# Mutants of a minibinder against an Auxiliary Activities Family 9 protein

The target was an Auxiliary Activities Family 9 protein from Polyporaceae.

Target sequence: MKCFAAIASVASFASLAAAQGVLMLSPPPESTFAPGDKFVVDVDRPDPNATCDGIDSSLEIGTVLYAGPYTPQIRPGGDDLFQNFTVEVPTDFPAGAAVLSVAHFFLDGARAWPVLQVLNETVHITQ

Starting binder sequence: MTEKEFKEKKAAVFEKLKKIKSNKEFMELAGEVLGLMSDYYEEHGVSPDDEMVAISITPKGKKAPN

All structures and binding effects described here were computed rather than measured.

## T58L+A64F

The predicted binding outcome for T58L+A64F, relative to the starting binder, was a gain. On the binder's strand, L58 gave up threonine's hydrogen bonds to the backbone of target E60 and G62 but added contact with I61. Binder loop residue 64, previously without a steady partner, reached target I61 and G62 as phenylalanine. Better burial of this patch probably helped, though neither mutation could be credited alone. This mutant became the parent sequence.

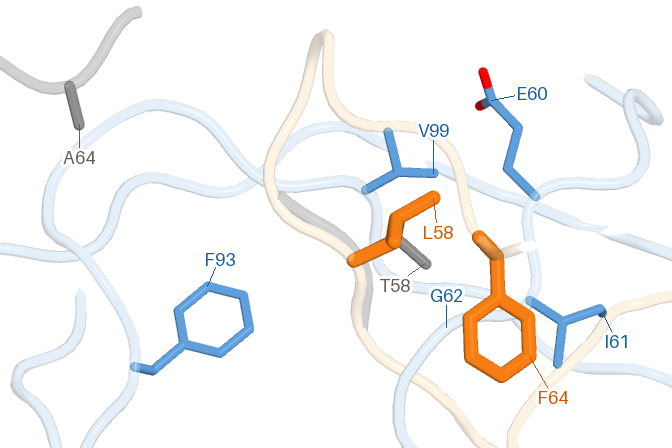
T58L+A64F near target E60, I61 and G62, with old side chains gray, new ones orange and target residues blue. The close-ups each come from a single predicted structure, whose polar contacts are dashed; the discussion ignores those that don't recur across predictions.

## M37F+S56N

By the model's reckoning, M37F+S56N was a weaker binder than the parent sequence. F37, in the binder's second helix, added target F105 to methionine's contacts with F106 and L107. On the strand, N56 added target I61, while binder Y41 lost target L107. Asparagine may have been awkward to bury among nonpolar groups, but the two effects were not separated. The pair was dropped.

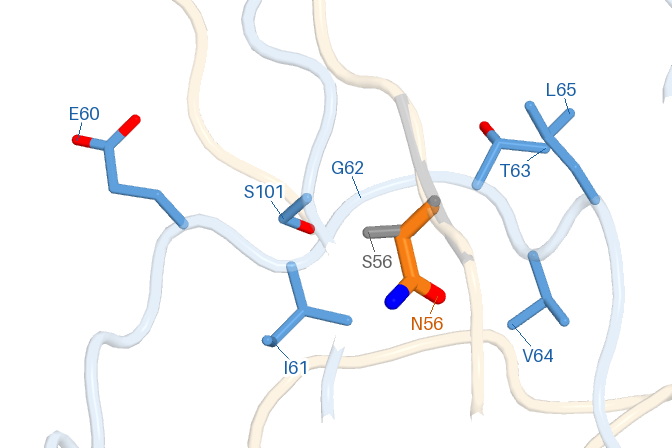
S56N with target I61, V64 and S101.

## M37V+S38L

In predicted binding, M37V+S38L was impaired, and it was not kept. The shorter V37 retained target L107 but lost F106, while its helical neighbor at 38 merely went from grazing target L107 to grazing A112. Binder L34 and Y41 also lost contacts. Valine's limited reach and poor helix propensity were plausible causes, although S38L may have contributed.

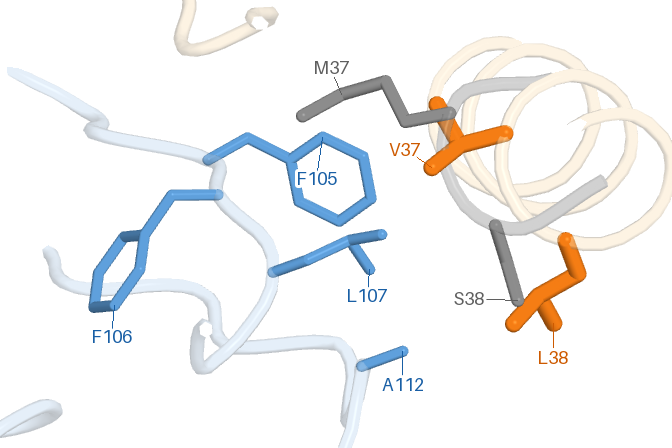
M37V+S38L beside target F106, L107 and A112.

## F14I+F26K

With F14I+F26K, the binder's modelled hold on the target loosened sharply. In the first helix, F14 had covered target A67, G68 and P69, whereas isoleucine only brushed A67. In the second, F26 had rested against target L59, I61, A103 and F105; lysine kept only I61 and added a hydrogen bond to the G62 backbone. That bond presumably could not repay the lost aromatic packing, and the parent sequence stood.

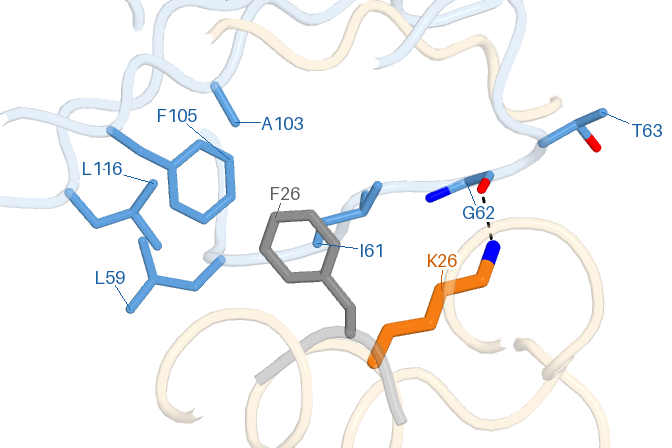
F26K among target L59, I61, G62, A103 and F105.

## L58A

Put simply, L58A was predicted to stick about as well as the parent sequence. Alanine lost leucine's contacts with target E60, I61 and G62 but preserved the main-chain hydrogen bond to V99. Leucine thus looked dispensable, hinting that A64F mattered more in the earlier gain, although new contacts from binder I20 and N23 may have compensated here. L58 was retained.

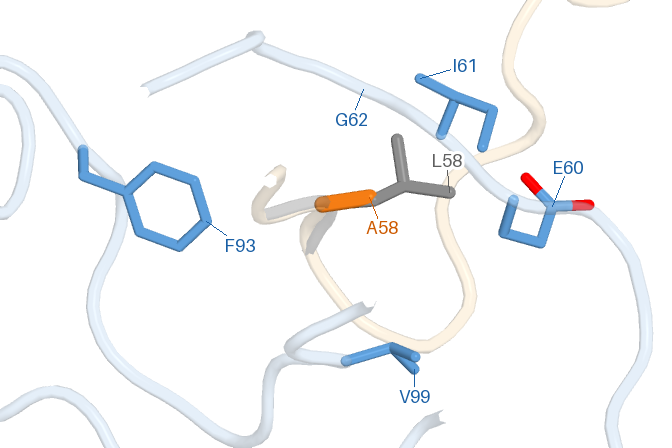
L58A with target E60, I61, G62 and V99.

## E51Y+L58S

Against the parent sequence, the computed outcome for E51Y+L58S was a wash. In the loop before the binder's strand, Y51 forfeited a salt bridge to target R45 and a hydrogen bond to H104, but lay against R45, Y70 and F106. S58 kept only its backbone bond to target V99. Tyrosine packing may have offset the polar losses. Neither mutation was carried forward.

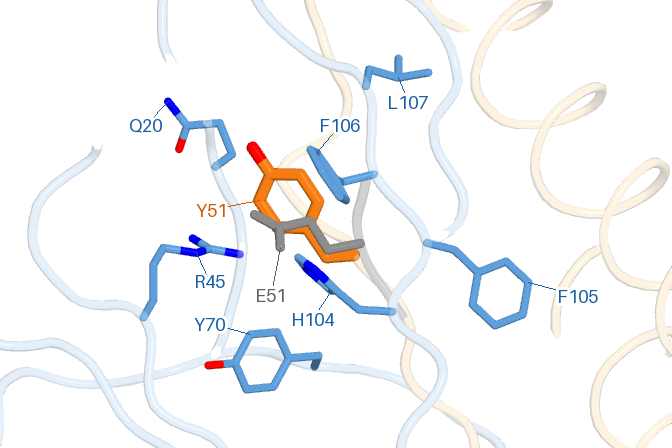
E51Y near target R45, Y70, H104 and F106.

## M27R

The model rated M27R about as good a binder as the parent sequence, which stayed in place. Methionine, in the second helix, had touched target L59 and L116, while arginine found no stable partner. Those contacts apparently contributed little.

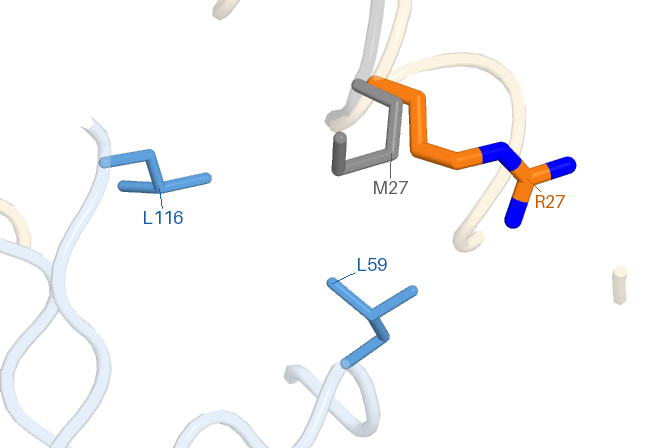
M27R with target L59 and L116.

## S38A+V53I

Binding-wise, S38A+V53I was essentially unchanged in the prediction. Binder residue 38 still only skimmed target L107. On the strand, I53 matched valine's contacts with target Y66, Y70, F85, V102 and H104, so this pocket seemed to accept an extra methyl group without rewarding it. The pair was not adopted.

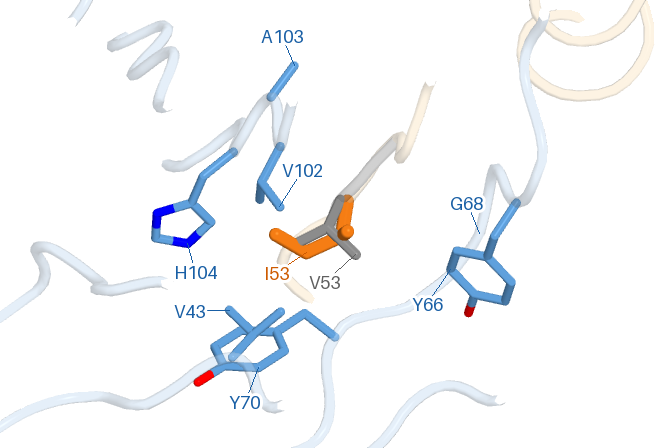
V53I among target Y66, Y70, V102 and H104.

## F26I

With F26I, the predicted grip on the target weakened greatly. Isoleucine still met target I61 but no longer reached L59, A103 or F105. This mutant isolated binder position 26 and suggested that hydrophobicity alone was insufficient: the broad ring was probably needed to span the patch. F26 stayed.

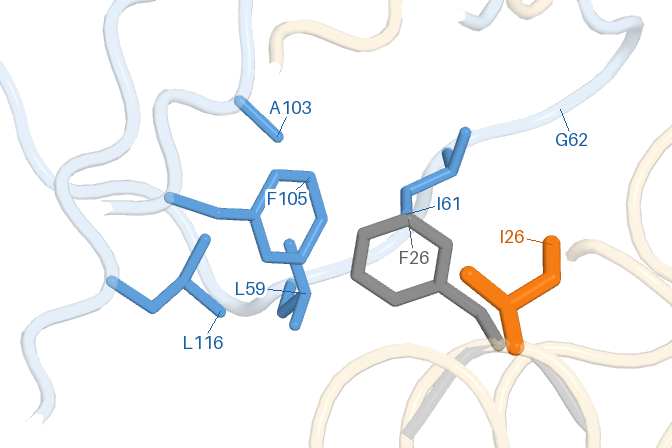
F26I with target L59, I61, A103 and F105.

## I57A

I57A left the binder sticking much as before, according to the model. The shortened strand residue lost target L65, P90 and A98, yet kept F93 and its main-chain bond to T63. The contacts did not explain why so much packing was expendable. The parent sequence kept I57.

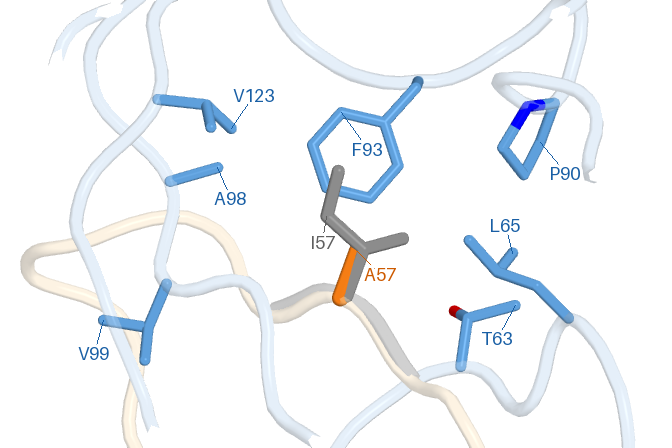
I57A near target T63, L65, P90, F93 and A98.

## S56A+F64Y

The predicted result for S56A+F64Y was a draw with the parent sequence. A56 preserved the backbone bond to target S101 and added contact with I61. Y64 lost target I61 but stayed against G62 and gained a backbone hydrogen bond with E60. These modest exchanges may have balanced out, and neither mutation was kept.

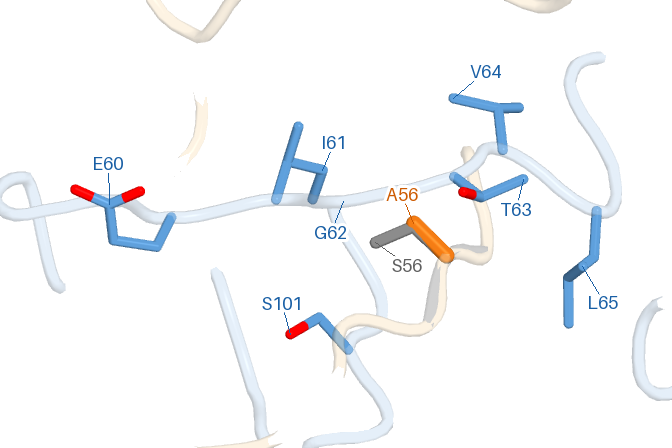
S56A beside target I61, V64 and S101.

## M52A

By the model's reckoning, M52A was a far stronger binder than the parent sequence. At the start of the strand, alanine kept both the main-chain bond and the contact that methionine had made with target F105. The only addition was binder A54 meeting that same ring. Removing a bulky side chain may have relieved crowding around it, though the contacts alone hardly accounted for so large a gain. M52A joined the parent sequence.

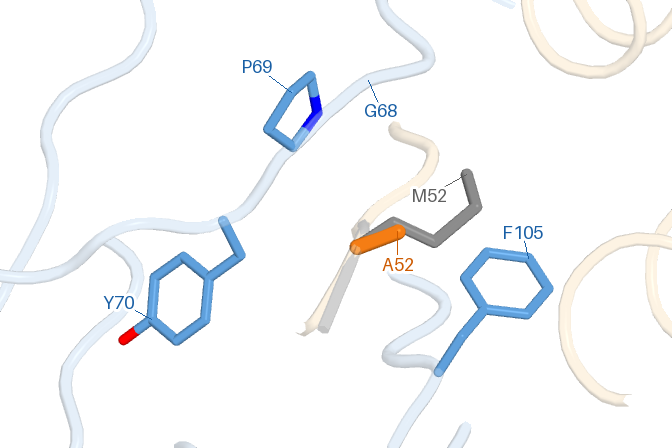
M52A with target G68, P69, Y70 and F105.

## I57H

Computed binding was impaired in I57H, which was set aside. Histidine kept target T63, L65, P90 and F93 and exchanged A98 for V89 and L100, while binder L58 and F64 both lost target I61. Since alanine had been tolerated, the likely problem was fitting a larger, polar ring into a hydrophobic pocket.

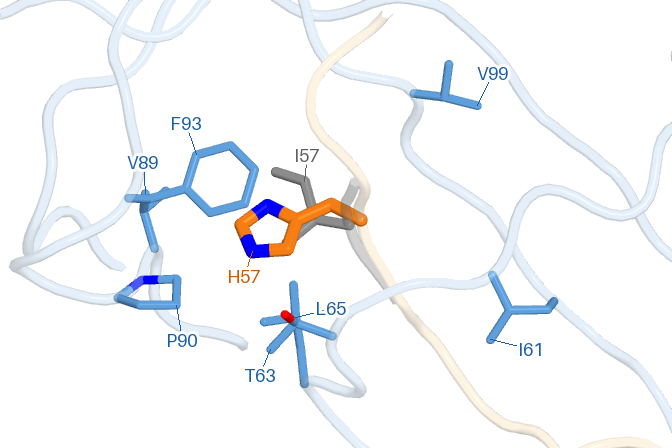
I57H among target L65, V89, P90 and F93.

## V53Y

With V53Y, the binder's expected hold loosened severely. Tyrosine reached target V22 and V43 and hydrogen-bonded to H104, but lost Y66 and F85. Binder A54 also came away from target F105. A pocket that had accepted isoleucine probably could not house tyrosine without disturbing the strand. V53 remained.

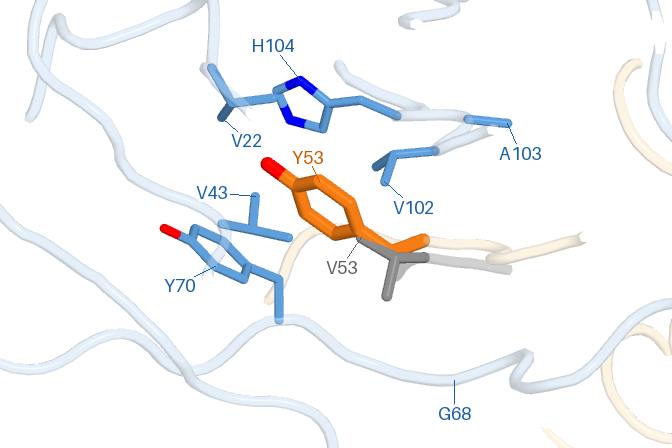
V53Y with target V22, V43, Y70 and H104.

## M37F+D50L

Put simply, M37F+D50L was predicted to make the binder stick more tightly. F37 traded target F106 for F105 and kept L107. In the binder's loop, D50 had lacked a steady partner, whereas leucine also settled against target L107, plausibly extending the hydrophobic cover. M37F had appeared in a losing pair, but both its companion and the parent sequence differed then, so credit could not be assigned. Both mutations were carried forward.

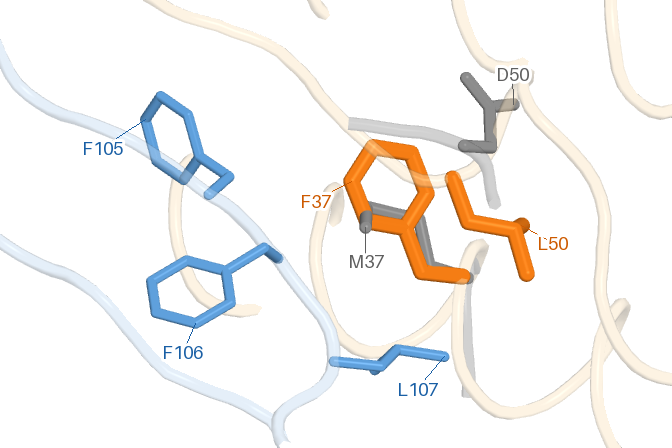
M37F+D50L beside target F105, F106 and L107.

## L17F+L34M

The modelled outcome for L17F+L34M, against the updated parent sequence, was a heavy loss. In the first helix, F17 kept target A67 and added F105. In the second, M34 kept target P114 and V115 but swapped F105 for L116. Binder K18, N23 and F26 each lost some contact. The pair may have upset the fit of the helices around target F105, with either mutation potentially responsible, and it was discarded.

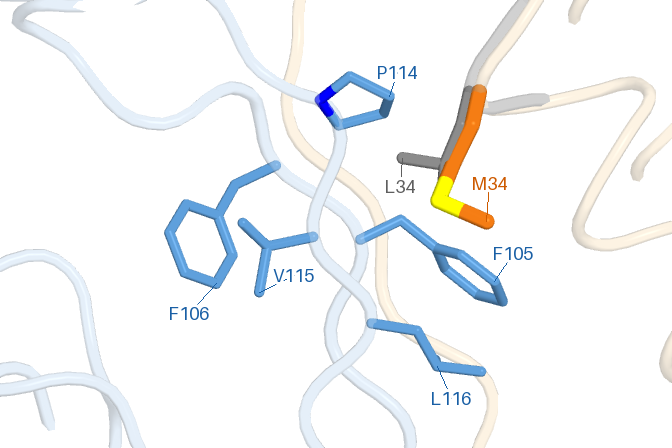
L34M near target F105, P114, V115 and L116.

## The resulting binder

The best design overall carried M37F+D50L+M52A+T58L+A64F. It was predicted to bind far better than the start, with a confidently modelled interface.

Final sequence: MTEKEFKEKKAAVFEKLKKIKSNKEFMELAGEVLGLFSDYYEEHGVSPDLEAVAISILPKGKKFPN

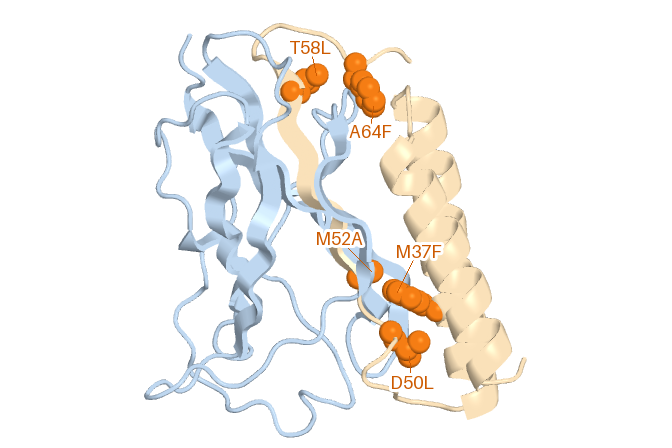
The whole final complex, with the target pale blue, the binder pale orange and side chains that differ from the start as orange spheres.

## What this target wants from a binder

The predictions favored a strand, binder residues 52 to 59, hydrogen-bonded to target backbone on both sides, with helices covering the hydrophobic surface around target F105. The clearest side-chain preferences in the binder were phenylalanine at 26, alanine over methionine at 52, and valine or isoleucine at 53. Position 57 accepted isoleucine or alanine.

Added hydrophobic cover was favored in pairs: binder F37 with L50 around target L107, and binder L58 with F64 near target I61 and G62. Binder F14, L17 and L34 looked worth preserving, though they too were changed only in pairs. Binder positions 27, 51 and 58 were more forgiving, and 38 and 56 tolerated alanine.

The predictions argued against replacing the binder's ring at 26 with isoleucine or lysine, putting tyrosine at 53, or burying histidine at 57. Across the series, they favored side chains that fitted their site over those that simply reached more of the target.